Client: My target is peroxiredoxin-2, an enzyme that reduces peroxides. The site combines a helix, a short stretch of strand and neighbouring loops, and my binder is an antibody Fv.

Target: MAAGNAHIGKPAPDFQATAVVEGAFKEVKLSDYRGKYVVLFFYPLDFTFVCPTEIIAFSEHAEDFRKLGCEVLGVSVDSQFTHLAWINTPRKEGGLGPLNIPLLADVSRNLSHDYGVLKKDEGIAYSLSRWLEARQ

Starting Fv: VH: QVQLVQSGAEVKKPGASVKVSCKASGYNITDYAINWMRQAPGQGLEWMGWIPIIYGKATYADKFQGRVTFTLDTSISTAYMELSRLRSDDTAVYYCARGTMRYPNVFEYWGQGTLVTVSS VL: DVVMTQSPLSLPVTLGQPASISCRSSQSLQTYSGNNKLHWYLQKPGQSPQLLIYLASKRASGVPDRFSGSGSGTDFTLKISRVEAEDVGVYYCMQDFKFPITFGQGTKLEIK

Predicted complex (target, then binder):
């Protein structure tokens, strides 16, 4: 219930992480999204059968979000190499295929911790979305 | 000053295995993926697969699945490709290649190639 | 798998004249930001391949500006404005939009 409510206008915790963007590795920061809204979609682990459906749905609708001034970013504790391998796996084999959204590697767990979605005893994120405003 | 130096040419009989080494210098091998390609005589380039860095699982092209293994020995900065149950049509020059920091699959650096000849 | 088709397969060229090589993919290689995951390599006689062009149009370090790449989606072109003797070899296009990575058949450029 409360986990689904984003607070527009409140300061978002800063973040910086390596992401897979269009099959390339790129450092991504909150400041890269100045003037936009950001949906951080957290999920527990790459290569699980539940998460691909949700990630693919966000990817297929990414342009709809962009038209509203919103960028969608996926986040898990897996490395950028795991993310890239998952993207490089065909959908029929449990992979993602090419994505239209970045996947952030939260290897340090700092991003999941700062946004209150880290399962402390397992070191993985809950499957939750956070809606942010990346305004100056 | 990035270099990939491969092991020397090999002659094998059908049914044997070959293990080609690719020694990296001028960078930390744990920071970059290694891709393997081959080129049969007079033919084009063929991607065999890749191994991401530490703990990453290798991905193999379907035609090599079950016959090829990629490994890394970080202590000597060396990648390996082992191909088993060799056939005469495995005669080729085998290449290792590394991408850039940003584009892991844009091959900026190539090894010199290793000729593997499979003959009875 | 993404099929990459090059034409011509053999390209004899007079020194100093332009050359053009075509590469067509069986599906679009264009990402959502408009980048094309298409790259060109030159394999000179007796050598390993070397990167010429990446992302369809960007020249690799040390590549002369007589080489240019263009195209998007499924149709790509490598151009050499004035062919020099050192340009002899086999040119390959390659895609990394999705696995497996695939190459074109190659275009052999020769001086006639």
């Amino acid at each position: 219930m409360a986990a689904g409510n984003a607070h527009i206008g409140k300061p978002a915790p800063d973040f910086q992480a390596t992401a897979v963007v269009e099959g390339a590795f790129k450092e991504v920061k909150l400041s890269d999204y100045r003037g936009k809204y950001v949906v951080l979609f957290f999920y527990p682990l790459d290569f699980t059968f539940v998460c691909p459906t949700e990630i693919i749905a966000f990817s297929e609708h990414a342009e709809d979000f962009r038209k509203l001034g919103c960028e969608v970013l996926g986040v898990s504790v897996d490395s950028q190499f795991t993310h890239l391998a998952w993207i490089n796996t065909p959908r029929k084999e449990g992979g993602l295929g090419p994505l239209n959204i970045p996947l952030l590697a939260d290897v340090s767990r700092n991003l999941s911790h700062d946004y209150g979605v880290l399962k402390k005893d397992e070191g993985i994120a809950y499957s939750l979305s956070r809606w942010l405003e990346a305004r100056q | 000053q990035v270099q990939l130096v491969q092991s020397g040419a090999e002659v094998k009989k059908p049914g044997a295995s070959v293990k080609v080494s690719c020694k990296a210098s001028g960078y930390n091998i744990t920071d970059y993926a290694i891709n393997w390609m081959r080129q049969a005589p007079g033919q084009g380039l063929e991607w065999m697969g890749w191994i991401p860095i530490i703990y990453g699982k290798a991905t193999y092209a379907d035609k090599f699945q079950g016959r090829v293994t990629f490994t890394l020995d970080t202590s000597i900065s060396t990648a390996y490709m082992e191909l088993s149950r060799l056939r005469s049509d495995d005669t080729a020059v085998y290449y290792c290649a590394r991408g850039t920091m940003r584009y892991p699959n844009v091959f900026e650096y190539w090894g010199q190639g290793t000729l593997v000849t499979v003959s009875s | 798998d993404v099929v990459m088709t090059q034409s011509p397969l053999s390209l004899p060229v007079t020194l100093g004249q332009p050359a053009s090589i075509s590469c067509r993919s069986s599906q679009s290689l264009q990402t959502y930001s408009g980048n094309n995951k298409l790259h060109w390599y030159l394999q000179k006689p007796g050598q390993s391949p070397q990167l010429l062009i990446y992302l369809a149009s960007k020249r690799a370090s040390g590549v002369p500006d007589r080489f240019s790449g263009s195209g998007s989606g499924t149709d790509f072109t490598l151009k050499i404005s004035r062919v020099e003797a050192e340009d002899v070899g086999v040119y390959y296009c390659m895609q990394d939009f999705k696995f497996p990575i695939t190459f074109g058949q190659g275009t052999k450029l020769e001086i006639k």

Consultant: Every structure and binding effect here is computed, not measured. H: and L: mark the antibody's heavy and light chains, and unprefixed residues belong to the target. Numbering is sequential along each chain. Each round is compared with the reference, the best design so far.

Client: So if I introduce H:R102E/L:I101Y, does binding go down?

Consultant: No, predicted binding goes up, and this becomes the reference. In CDR-H3, H:Glu102 keeps the arginine's backbone hydrogen bond with Phe25. In CDR-L3, H-bonding is new: L:Tyr101 reaches Asn88, whereas isoleucine has no steady contact. Nearby, L:Lys37 moves its hydrogen bond from the backbone of Glu22 to that of Gly23. The tyrosine hydroxyl plausibly helps, but neither substitution can be credited alone.

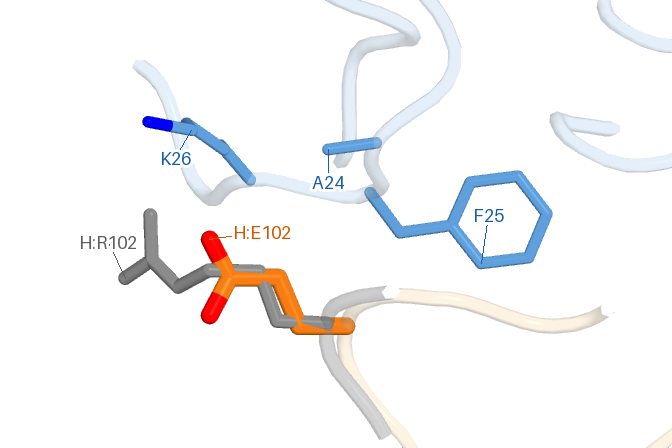
H:R102E is shown beside Ala24, Phe25 and Lys26, with the old side chain gray, the new one orange and target residues blue. Each close-up shows one of several predicted models, with close polar atoms joined by dashes; the discussion ignores those that don't recur across predictions.

Client: Could you say whether H:P52V is a favourable change?

Consultant: It is predicted to be neutral, so the reference stays. Proline and valine both rest against Phe81 from CDR-H2, suggesting that one compact side chain can replace the other.

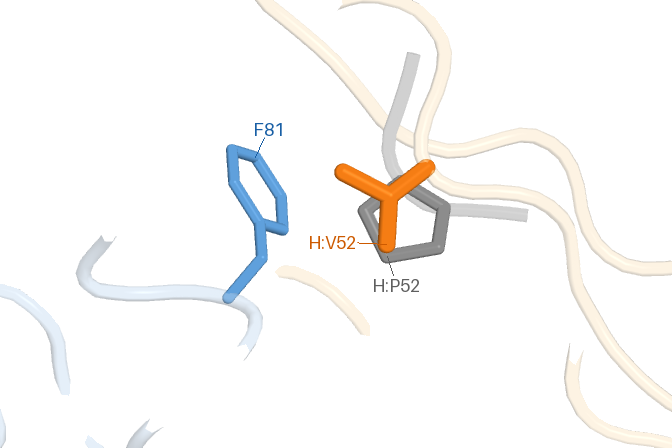
H:P52V is shown with Phe81.

Client: Is H:Y32L likely to hurt the interaction?

Consultant: Yes, it is expected to hurt, so tyrosine stays. This CDR-H1 residue only grazes Phe81, and leucine grazes Phe25 too. However, the pose shifts, and H:Trp50 and H:Pro52 both lose their packing against Phe81. The tyrosine may help position the surrounding loops.

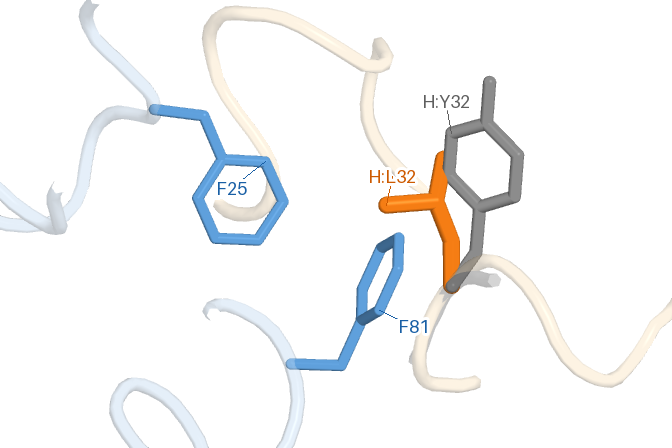
H:Y32L is shown with Phe25 and Phe81, with the old binder laid onto the new pose.

Client: If I introduce H:P52L, does binding go down?

Consultant: Yes, predicted binding drops sharply, and the substitution is set aside. Proline sits against Phe81, but the leucine variant cannot be placed reliably. Since valine is tolerated, leucine may simply be too bulky.

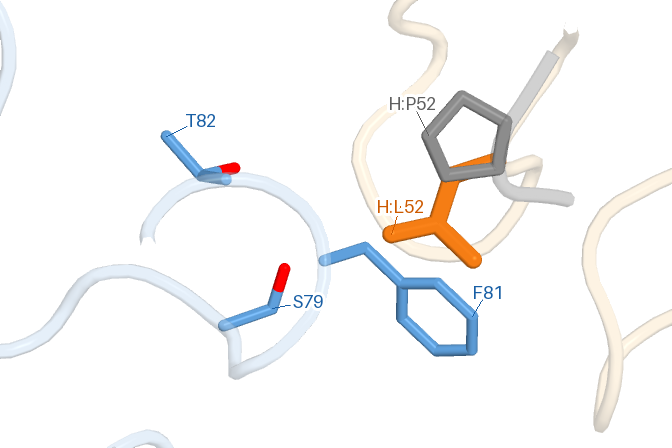
H:P52L is shown with Ser79, Phe81 and Thr82, with the variant laid onto the earlier design's pose.

Client: Would H:P104L be favourable?

Consultant: No, it is predicted to be strongly unfavourable, so proline stays. H:Pro104 in CDR-H3 nestles against Phe25 and Leu84, while leucine yields no trustworthy complex. Proline's ring may both fit this hydrophobic patch and hold the loop in shape.

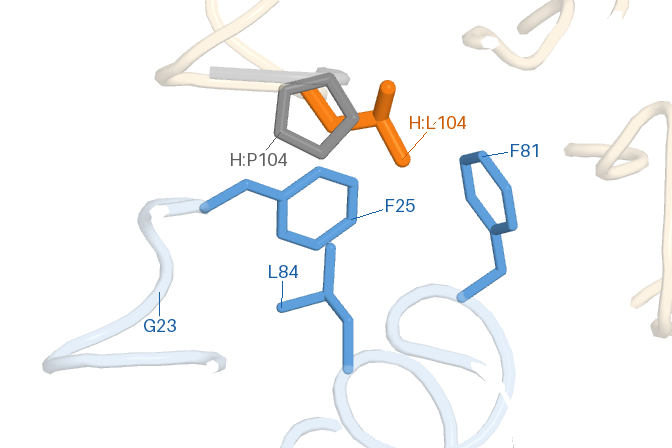
H:P104L is shown with Gly23, Phe25, Phe81 and Leu84.

Client: Is H:D31M/H:E102D likely to hurt?

Consultant: No, the modelled interaction stays about the same, and the pair is not kept. H:Met31 in CDR-H1 brushes Phe81 just as aspartate does, and H:Asp102 retains the backbone bond with Phe25. New hydrogen bonds link H:Tyr55 to Ser79 and Thr82, and L:Tyr32 to Glu22, without a net benefit.

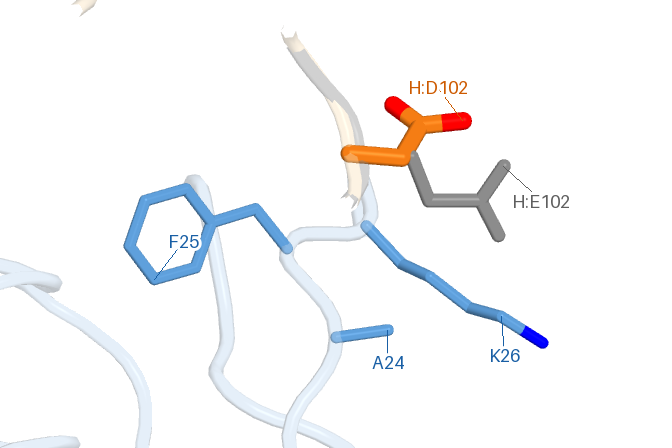
H:E102D is shown with Ala24, Phe25 and Lys26.

Client: And with H:E102D alone, does binding go down?

Consultant: Yes, computed binding drops, so glutamate stays. The Phe25 backbone bond persists and the light chain gains hydrogen bonds to Glu22, so the contacts do not explain the loss. The comparison suggests that H:D31M offsets it in the previous round.

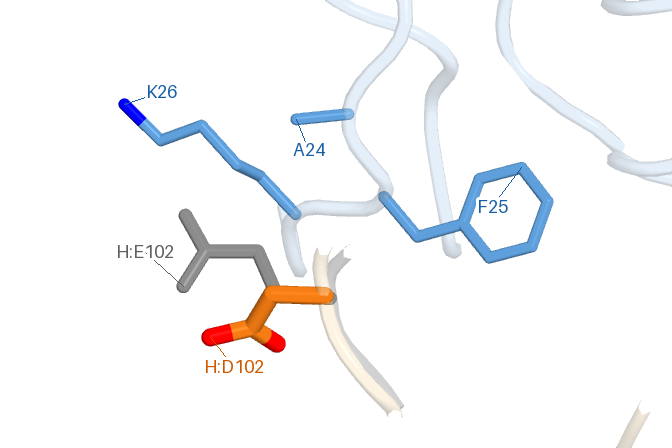
H:E102D appears beside Ala24, Phe25 and Lys26.

Client: Could you say whether H:Y103I is favourable?

Consultant: It is predicted to be neither favourable nor harmful, and the reference stands. In CDR-H3, tyrosine lies against Ala24, which isoleucine hardly reaches, while L:Tyr101 gains packing against Asn88. The aromatic ring seems dispensable here.

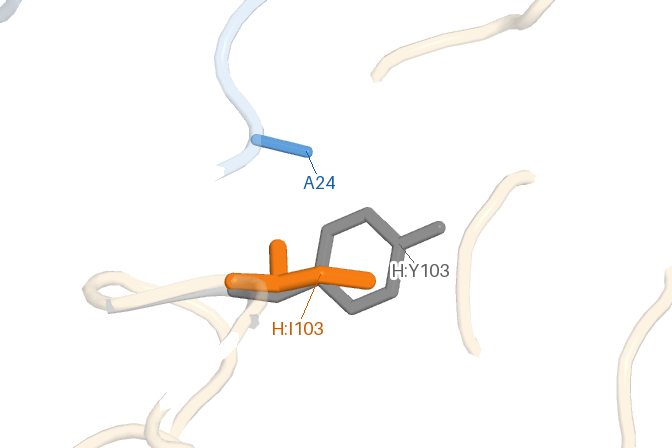
H:Y103I is shown with Ala24.

Client: Is L:D96Q likely to hurt the interaction?

Consultant: Yes, it is predicted to hurt, so aspartate stays. This CDR-L3 residue goes from skimming Asn88 to skimming Gly23, and the hydrogen bond from L:Lys37 returns from the Gly23 backbone to that of Glu22. Aspartate's charge may help orient that lysine.

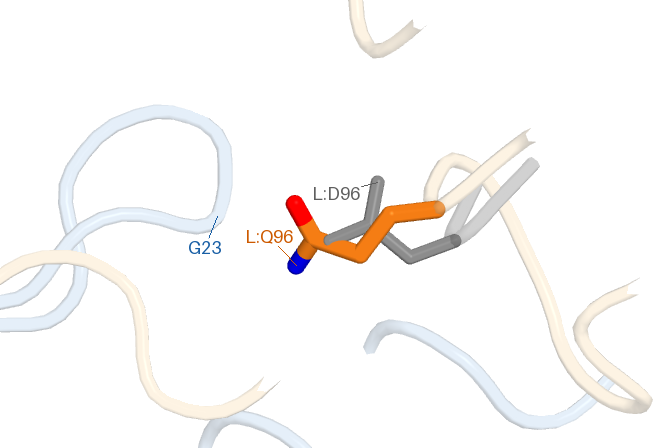
L:D96Q is shown with Gly23.

Client: So if I introduce H:M101G, does binding go down?

Consultant: No, predicted binding goes up, making this the reference. Methionine and glycine alike make only marginal contact with Phe25. The gains lie in CDR-L1, where L:Tyr32 adds a backbone hydrogen bond to Glu22 and packing against Pro98, and L:Ser33 settles against Glu22. Less bulk or more backbone freedom in CDR-H3 may let the light chain sit closer.

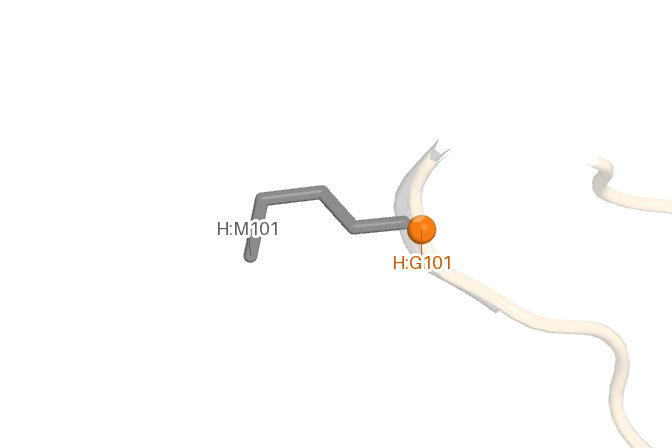
H:M101G is shown with no target residue close enough to be drawn.

Client: Is H:P104V a favourable change?

Consultant: No, the prediction is very unfavourable, and proline remains. Its fit against Phe25 and Leu84 gives way to a complex with no dependable arrangement. Both valine and leucine fare badly, so hydrophobicity alone seems unable to replace the ring's shape and rigidity.

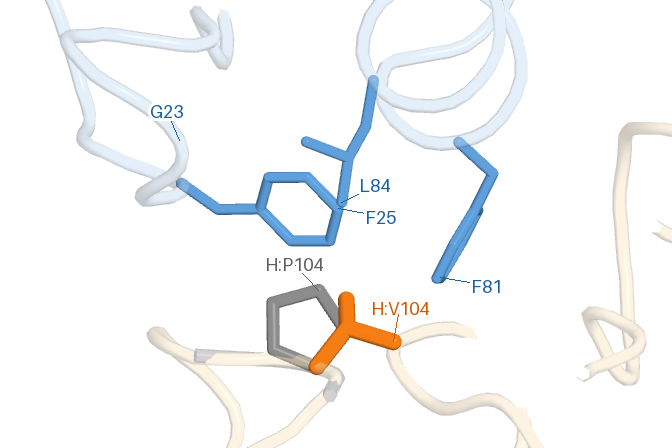
H:P104V is shown with Gly23, Phe25, Phe81 and Leu84.

Client: Would H:Y103E hurt the interaction?

Consultant: No, it is expected to stay about the same, so the reference holds. Glutamate trades tyrosine's packing against Ala24 for glancing contact with Gly23 and Ala24. With isoleucine also tolerated, this side chain probably contributes little.

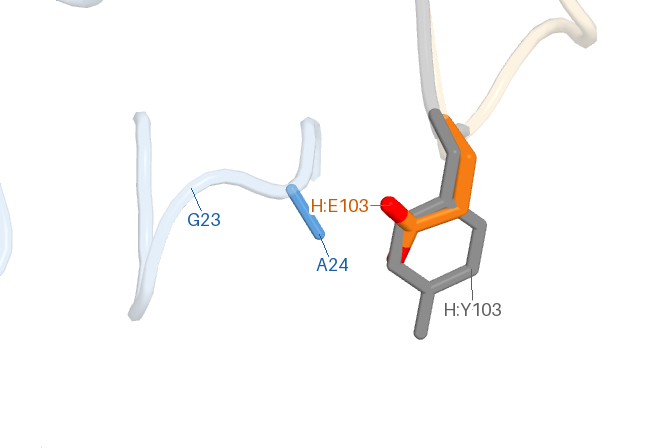
H:Y103E is shown with Gly23 and Ala24.

Client: If I introduce H:P52D, does binding go down?

Consultant: No, modelled binding rises, and this becomes the reference. Aspartate still lies against Phe81, while H:Ile53 gains packing against Phe81 and H:Ile54 against Ser79. H:Trp50 exchanges Phe81 for Ala85, and H:Pro104 loses Leu84. A short polar side chain may let CDR-H2 settle better than proline or valine does, without leucine's bulk.

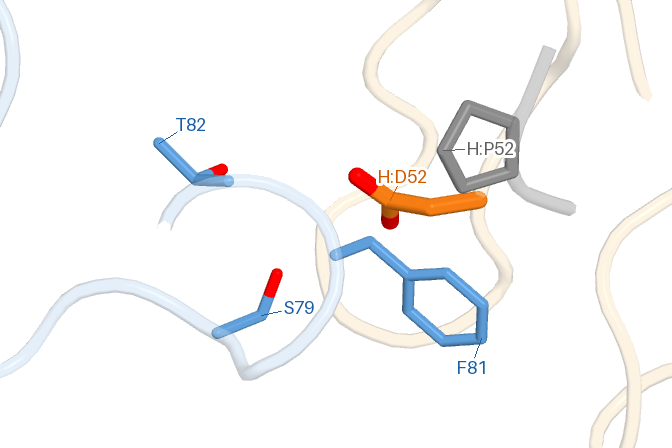
H:P52D is shown with Ser79, Phe81 and Thr82.

Client: Could you say whether H:W50M is favourable?

Consultant: It is predicted to be unfavourable, so tryptophan stays. Its broad ring in CDR-H2 covers Leu84 and Ala85 on the helix, whereas methionine merely brushes Phe81. H:Asp52 gains hydrogen bonds to Ser79 and Thr82, but H:Tyr55 loses Val107 and L:Lys37 loses Gly23. The new bonds apparently cannot make up for the losses.

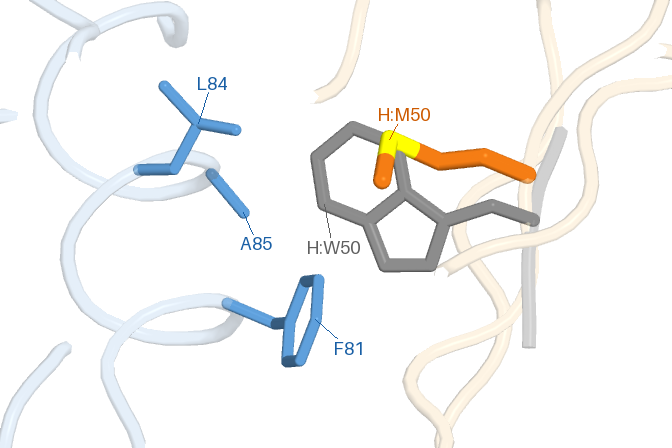
H:W50M is shown with Phe81, Leu84 and Ala85.

Client: Is H:E102Y/L:K98Q likely to hurt?

Consultant: No, the computed interaction is about the same, and neither substitution is kept. H:Tyr102 preserves the Phe25 backbone bond and adds packing against Phe25 and Lys26. In CDR-L3, L:Gln98 meets Pro90 as lysine does. The substitutions could each be neutral, or they could cancel.

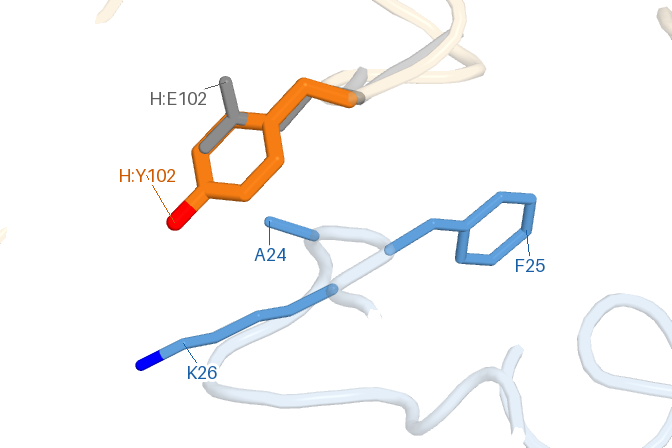
H:E102Y is shown with Ala24, Phe25 and Lys26.

Client: So if I introduce H:I54N, does binding go down?

Consultant: No, predicted binding holds steady, and the reference is unchanged. In CDR-H2, isoleucine contacts Ser79, Phe81 and Val107, while asparagine finds no lasting partner. H:Ile53 also loses Phe81, and H:Tyr55 loses Val77 and Asp78. The contacts do not explain why this costs so little.

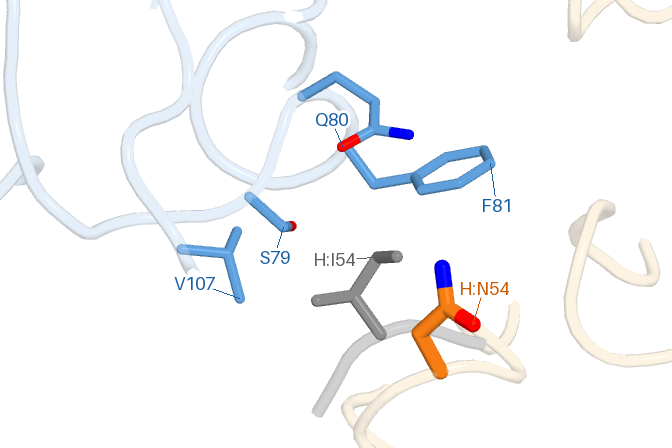
H:I54N is shown with Ser79, Gln80, Phe81 and Val107.

Client: Which design ranks best overall?

Consultant: The one carrying H:P52D/H:M101G/H:R102E/L:I101Y. It is predicted to bind far better than the start, with a confidently modelled interface.

Final Fv: VH: QVQLVQSGAEVKKPGASVKVSCKASGYNITDYAINWMRQAPGQGLEWMGWIDIIYGKATYADKFQGRVTFTLDTSISTAYMELSRLRSDDTAVYYCARGTGEYPNVFEYWGQGTLVTVSS VL: DVVMTQSPLSLPVTLGQPASISCRSSQSLQTYSGNNKLHWYLQKPGQSPQLLIYLASKRASGVPDRFSGSGSGTDFTLKISRVEAEDVGVYYCMQDFKFPYTFGQGTKLEIK

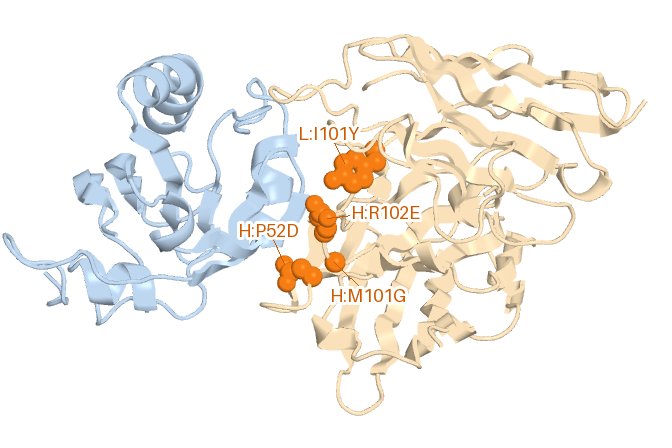
The whole final complex is shown with the target pale blue, the binder pale orange and the side chains that differ from the start as orange spheres.

Client: What does this target want from a binder?

Consultant: On the helix, the predictions favour a broad aromatic, H:Trp50, over Leu84 and Ala85, and a short side chain beside Phe81, preferably H:Asp52. Asn88 is met by L:Phe99 and the hydrogen-bonding L:Tyr101, though the latter's benefit appears only together with H:Glu102.

Along the strand, they favour the rigid H:Pro104 against Phe25, a backbone bond from H:Glu102, and the minimal H:Gly101 next door. In the target's loops, the small hydroxyl residues L:Thr31 and L:Ser33 hydrogen-bond to Glu22, and H:Tyr55 to Val77 and Arg109, although no round varies them. H:Tyr103 and H:Ile54 tolerate the replacements tried.

The predictions argue against leucine or valine in place of H:Pro104, and against H:P52L, H:W50M and H:E102D alone. They also favour keeping H:Tyr32 and L:Asp96, which scarcely touch the target but may position the residues that do.